Stepwise edits to a minibinder for a sulfur carrier protein

The target is the molybdopterin synthase sulfur carrier subunit from a Vulcanimicrobiota bacterium, and the binder is a small helical protein of 66 residues.

Target sequence: MQVRVLAFARLREMLETSEARVELPQGARIADVWEALERRFPALRGQSSWIRIACNGRLVDPNQSLLDGDEVALLPPVGGG

Starting binder sequence: MSLKEKFRKIAKLLENGDEEKAYELAIKMYEENPGDYLVNILYDMFKDGDSVEQLIRLLKILAKLQ

Predicted complex (target, then binder):
Amino acid sequence: MQVRVLAFARLREMLETSEARVELPQGARIADVWEALERRFPALRGQSSWIRIACNGRLVDPNQSLLDGDEVALLPPVGGG
Amino acid sequence: MSLKEKFRKIAKLLENGDEEKAYELAIKMYEENPGDYLVNILYDMFKDGDSVEQLIRLLKILAKLQ
């Protein structure tokens, strides 16, 4: 299965793309997406506690199951004003 | 006007090319909602200079989260 990972602001700069396609086994969850992203983009290691993930109009946790073609948005950490 | 409606209004302003009005409304949202996670994300993206297309995509996601 494949999902589209959307990156914004600082995350877009870290990944050098606004969108990445990630291939996963059937039945994959958000945690599996995160593991795949960390392998592909080592700069993301240690960032999971600061980055929130939205899918299907909701903020999701690592156990959220995914479907083929889902959009997974990485929401950047909030900075000081 | 709710945060959802404000996110949608800003997106519409950007779609219509009214970037200054969109930014002014984002500043007002930030000032009225200190510490709100979604509002802070929007404010930071305006400051970081992301493209109008990327801002519109984000605003639609934020509106759904509200």

Every structure and effect described here is computed by a structural model, not measured; each is a likely outcome that no experiment has confirmed.

The first step makes three swaps in the starting design, which serves as the first reference: Y30Q, D50Y and L65E. Binder Tyr30, on helix 2, has no steady contact with the target. Asp50, in the loop before helix 4, forms a salt bridge with target Arg12. Leu65, near the end of helix 4, packs against target Ala54, Arg58 and Leu59. Under the Y30Q, D50Y, L65E variant, interaction with the target is predicted to be disfavoured, so the reference stays. The model does not settle on a placement for the new side chains. A likely reason is that Tyr50 gives up the charge facing Arg12 while Glu65 puts a charge where an oily side chain sat, but the step cannot separate the two.

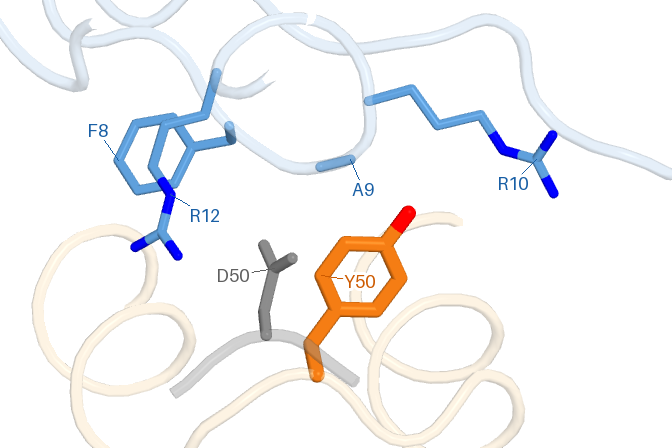
Close-up of D50Y with target Phe8, Ala9, Arg10 and Arg12; the old side chain is gray, the new one orange and the target's residues blue. In every panel, a dashed line is a polar contact in that particular model; the description keeps to bonds found in a majority of the models.

The next step is a single swap, Y30F, at the same helix 2 position, where the binder's tyrosine has no steady target contact. Y30F binding outlook: predicted neutral, and the reference stays. Phe30 makes no steady contact either, although binder Ile41 now also packs on target Val78. Losing one hydroxyl group probably matters little at a position that does not touch the target.

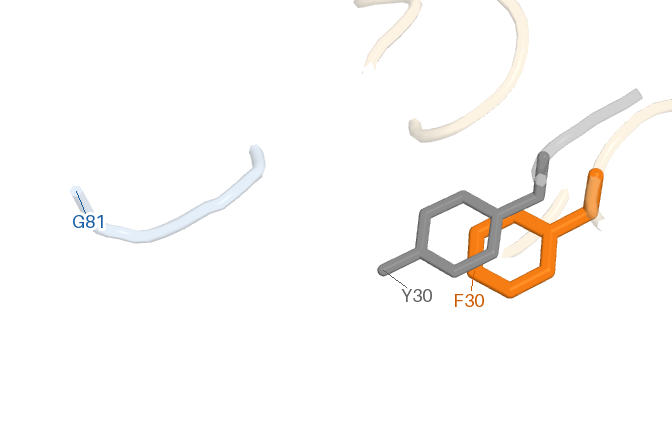
Close-up of Y30F, with target Gly81 drawn.

The next step is L58I. Binder Leu58 lies on helix 4 and packs on target Phe8. One would expect the L58I variant, compared with the reference, to bind the target more tightly, and it becomes the new reference. Ile58 still packs on Phe8. Elsewhere, binder Ile41 gains Val78, Gln54 packs on Arg12 and Leu65 reaches Gly57, while Asp50 loses its salt bridge with Arg12 and Lys64 leaves Gly57. The swap keeps an oily side chain of the same size against Phe8, which may be why the contact survives; the contacts alone do not settle why the prediction improves.

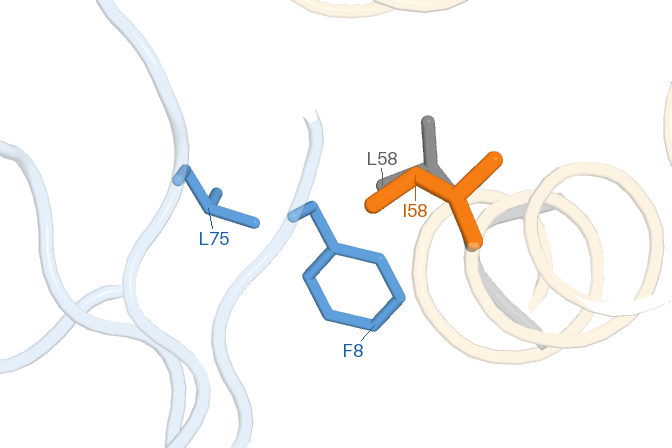
Close-up of L58I beside target Phe8 and Leu75.

The next step combines Y37S, R57E and I58A. Binder Tyr37, on helix 3, packs on target Arg52 and Val78 and hydrogen-bonds to the backbone of Pro76. Arg57, on helix 4, packs on Phe8 and forms a salt bridge with Glu19, though it also sits near the like charge of Arg4. Ile58 packs on Phe8. As for Y37S, R57E and I58A on this binder, the trio is predicted to bind the target far more loosely, and the reference stays. No dependable arrangement of the new residues emerges. Two side chains shrink and one reverses its charge, so the loss plausibly comes from any or all of them.

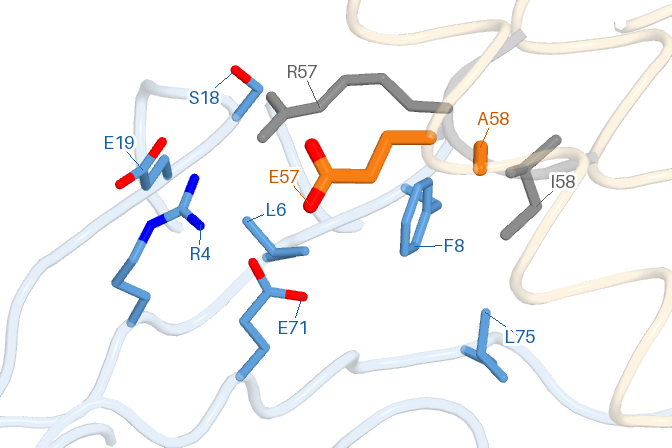
Close-up of R57E and I58A with target Arg4, Leu6, Phe8, Ser18, Glu19, Glu71 and Leu75.

The next step combines Q54G, R57Q and I61V, all on helix 4. Binder Gln54 packs on target Arg12, Arg57 has the contacts just described, and Ile61 packs on Phe8 and Ala73. Consider Q54G, R57Q and I61V together, which are predicted to worsen binding greatly; the reference stays. Gly54 only grazes Phe8 and Arg12, Gln57 keeps Phe8 but loses the salt bridge with Glu19, and Val61 keeps Ala73 but loses Phe8. Smaller or uncharged side chains probably leave less to hold the target, though the share of each swap is unknown.

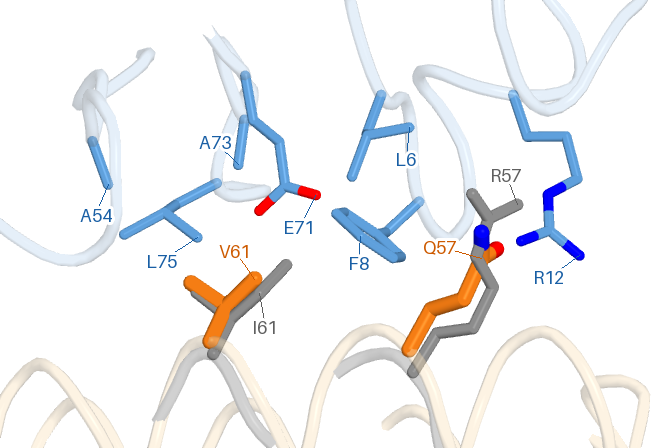
Close-up of R57Q and I61V with target Leu6, Phe8, Arg12, Ala54, Glu71, Ala73 and Leu75.

The next step is D50M. In the present reference, binder Asp50 merely brushes target Ala9 from its loop. Under the D50M variant, interaction with the target is predicted to be strongly disfavoured, and the reference stays. The model gives no reliable position for Met50. Replacing a charged side chain with an oily one may not suit this loop, but so light a contact does not explain so large a drop.

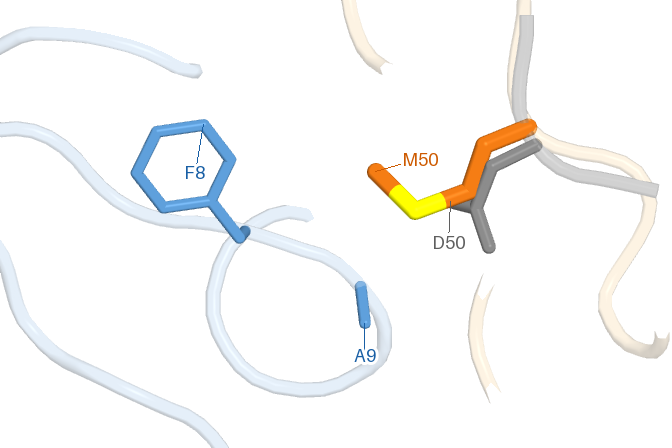
Close-up of D50M, laid onto the earlier design's pose, with target Phe8 and Ala9.

The next step is I41F. Binder Ile41, on helix 3, packs on target Leu75, Pro76 and Val78. I41F binding outlook: predicted strongly negative, and the reference stays. Where Phe41 would rest is left unresolved. Phenylalanine is just as oily but bulkier, so size, rather than polarity, is the likelier problem.

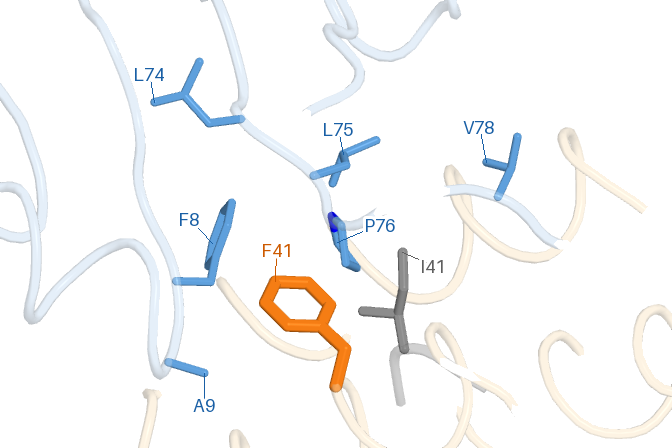
Close-up of I41F with target Phe8, Ala9, Leu74, Leu75, Pro76 and Val78.

The next step is R57I. Binder Arg57 still packs on target Phe8 and pairs with Glu19, with Arg4 nearby. One would expect the R57I variant, compared with the reference, to bind the target much more weakly, and the reference stays. No trustworthy contacts can be read for Ile57. Isoleucine is oily enough for Phe8 but has no charge to offer Glu19, which is a probable part of the loss. Here the swap stands alone, so the predicted effect belongs to position 57.

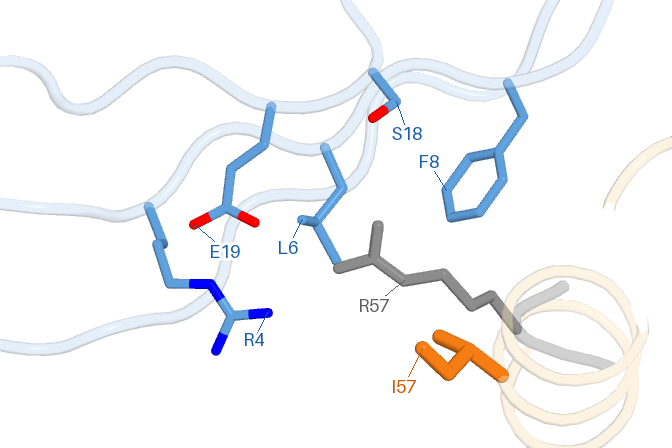
Close-up of R57I with target Arg4, Leu6, Phe8, Ser18 and Glu19.

The next step is D50Y, now made alone and in the present reference, where binder Asp50 lightly touches target Ala9. As for D50Y on this binder, it is predicted to bind the target far more loosely, and the reference stays. Tyr50 has no well-defined placement. Like methionine, tyrosine removes the negative charge and adds bulk, and either change may be unwelcome here; the slight contact of Asp50 again leaves the size of the effect unexplained.

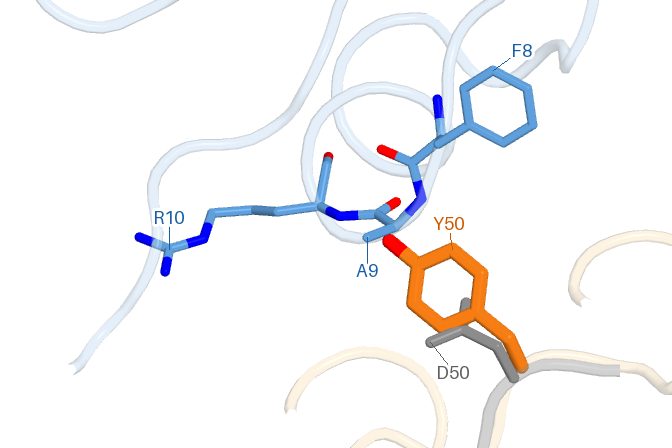
Close-up of D50Y, laid onto the earlier design's pose, with target Phe8, Ala9 and Arg10.

The next step combines R57Q, I58K and L65A on helix 4. Binder Arg57 packs on target Phe8 and pairs with Glu19, Ile58 packs on Phe8, and Leu65 packs on Ala54, Gly57, Arg58 and Leu59. Consider R57Q, I58K and L65A together, which are predicted to worsen binding greatly; the reference stays. The model cannot place the three new residues with any certainty. One likely factor is the loss of oily surface at positions 58 and 65, but the swaps came together and cannot be ranked.

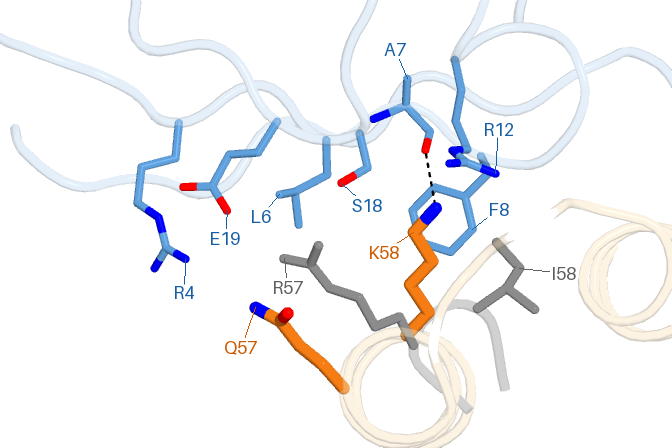
Close-up of R57Q and I58K with target Arg4, Leu6, Ala7, Phe8, Arg12, Ser18 and Glu19.

The next step is Q54E. Binder Gln54, on helix 4, packs on target Arg12. Under the Q54E variant, interaction with the target is predicted to be favoured, and the variant becomes the new reference. Glu54 keeps its packing on Arg12 and adds a salt bridge with it. Nearby, binder Arg57 trades its salt bridge with Glu19 for hydrogen bonds to the backbone of Ala7 and Ser18, and Met45 no longer packs on Phe8. The gain probably owes something to the new negative charge meeting a positive one.

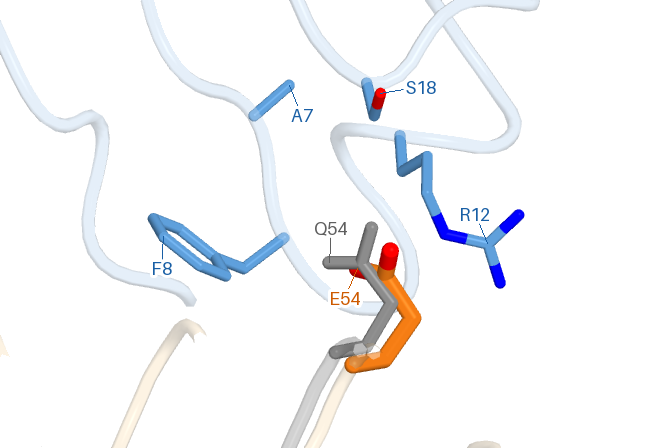
Close-up of Q54E with target Ala7, Phe8, Arg12 and Ser18.

The next step combines D48Y, D50I and R57G. Binder Asp48, at the end of helix 3, has no steady target contact. Asp50 skims target Ala9 and Arg12, and Arg57 packs on Phe8 and hydrogen-bonds to the backbone of Ala7 and Ser18. Binding outlook for D48Y, D50I and R57G: predicted strongly negative, and the reference stays. The new side chains have no clear position. Glycine has no side chain with which to replace the contacts of Arg57, a likely contributor, though the other two swaps may also count.

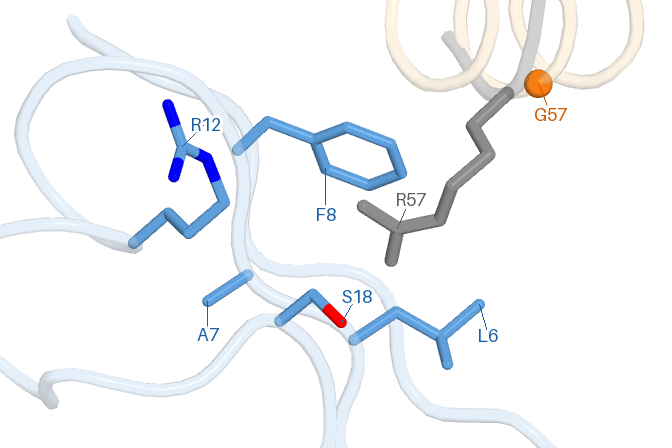
Close-up of R57G, laid onto the earlier design's pose, with target Leu6, Ala7, Phe8, Arg12 and Ser18.

The next step is V39I. Binder Val39 is on helix 3 and has no steady target contact. One would expect the V39I variant, compared with the reference, to bind the target just as tightly, and the reference stays. Ile39 makes no steady contact either. A slightly larger oily side chain probably changes little where the target is out of reach.

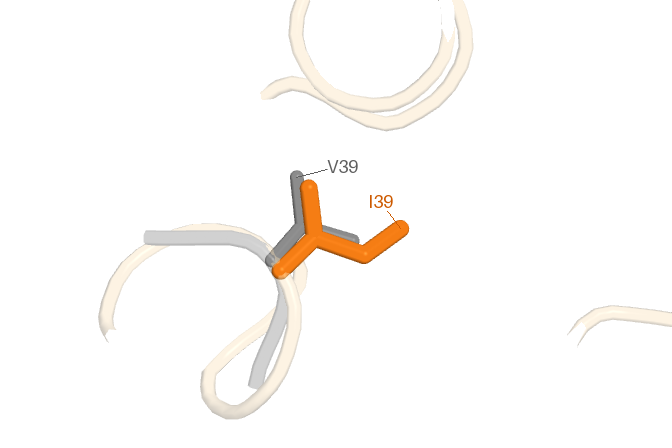
Close-up of V39I, where no target residue is near enough to be drawn.

The next step combines L38F, I41L and D50E. Binder Leu38, on helix 3, has no steady target contact. Ile41 packs on target Leu75, Pro76 and Val78, and Asp50 touches Ala9 and Arg12 only lightly. As for L38F, I41L and D50E on this binder, the trio is predicted to bind the target more tightly, and it becomes the new reference. Phe38 now packs on Leu59, Leu41 keeps all three of its partners, and Glu50 touches the same two residues as lightly as before. Arg57 loses its hydrogen bond to the backbone of Ser18. The larger aromatic ring at 38 may help by adding a contact, but no swap here is tested alone.

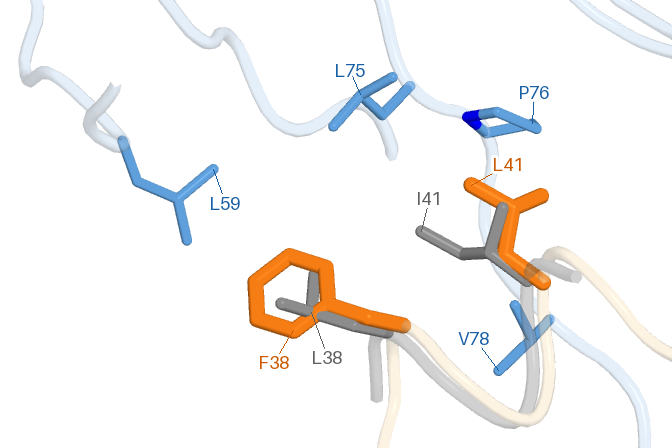
Close-up of I41L and L38F with target Leu59, Leu75, Pro76 and Val78.

The next step combines L13Y on helix 1 with Y23F and K28R on helix 2. None of the three binder residues has a steady target contact. Consider L13Y, Y23F and K28R together, which are predicted to leave binding alone; the reference stays. The new residues make no steady contact either, which fits the flat result.

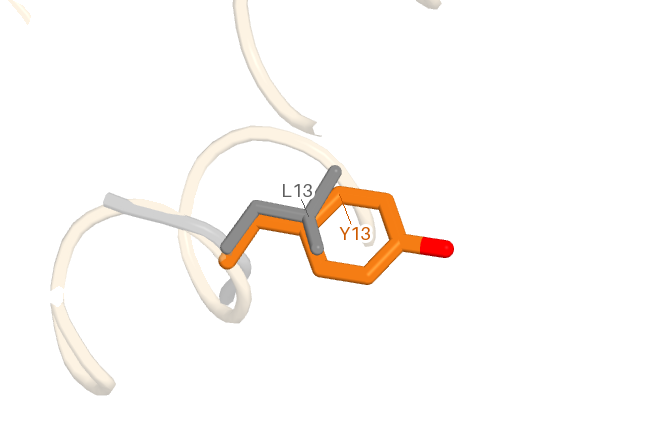
Close-up of L13Y, with no target residue near enough to be drawn.

The next step combines E20D and E31Q on helix 2 with V52T at the start of helix 4. Again, none of these binder residues steadily touches the target. Under the E20D, E31Q, V52T variant, interaction with the target is predicted to be unaffected, and the reference stays. The replacements stay clear of the target too, so changes in their size or charge probably have little to act on.

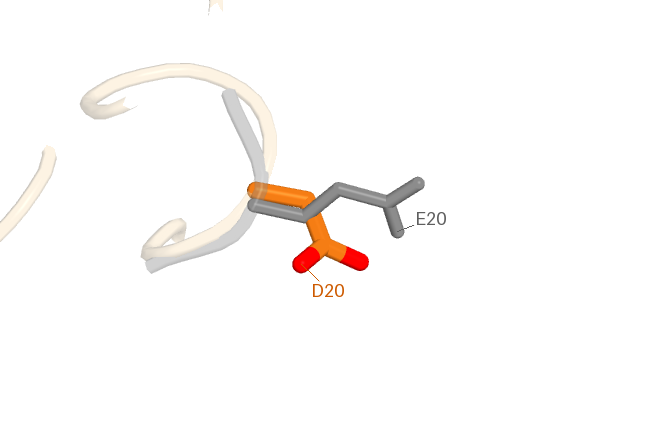
Close-up of E20D, with no target residue near enough to be drawn.

The best design overall is therefore the reference set by L38F, I41L and D50E, which also carries L58I and Q54E. It is predicted to bind far better than the starting design.

Final binder sequence: MSLKEKFRKIAKLLENGDEEKAYELAIKMYEENPGDYFVNLLYDMFKDGESVEELIRILKILAKLQ

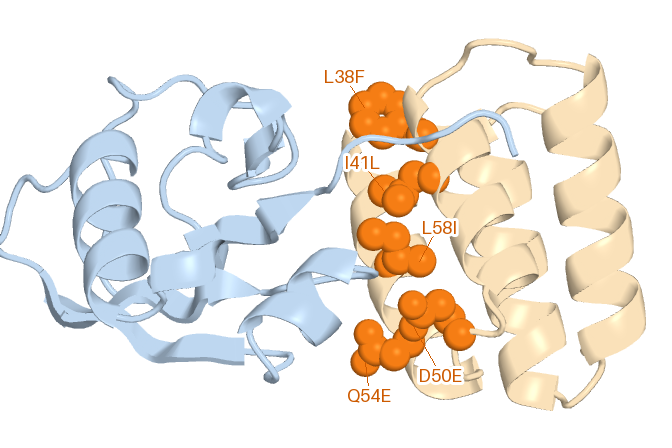
The whole final complex, with the target pale blue, the binder pale orange and the side chains that differ from the start shown as orange spheres.

What this target wants, as far as the predictions go, is a binder that presents helices 3 and 4 with oily side chains at most contact points and charge at a few chosen ones. On helix 3, position 41 favours a mid-sized oily residue against target Leu75, Pro76 and Val78: isoleucine and leucine both keep those contacts, while phenylalanine alone is predicted to cost a great deal. Tyr37 packs nearby and hydrogen-bonds to the backbone of Pro76; serine there fails only in company, so its own cost is uncertain. Phenylalanine at 38 gains Leu59, but its benefit is likewise untested alone.

On helix 4, position 58 favours isoleucine over leucine against target Phe8. Alanine and lysine there appear only in losing combinations, as do valine at 61 and alanine or glutamate at 65, so keeping those positions oily and well filled is sensible rather than proven. Position 54 favours glutamate, which pairs with Arg12. Position 57 favours arginine, whose partners shift between steps while its packing on Phe8 persists; isoleucine alone is predicted to be very costly, and glutamine, glutamate and glycine fare badly in combinations.

In the loop, position 50 favours a short acidic residue. Methionine and tyrosine are each strongly disfavoured alone, while glutamate is tolerated within an improved trio, even though the visible contacts are too slight to explain this sensitivity. Finally, the tested swaps at positions 13, 20, 23, 28, 31, 39 and 52, and Y30F, change little in the predictions. All lie away from the target, so effort is better spent on the residues that meet it.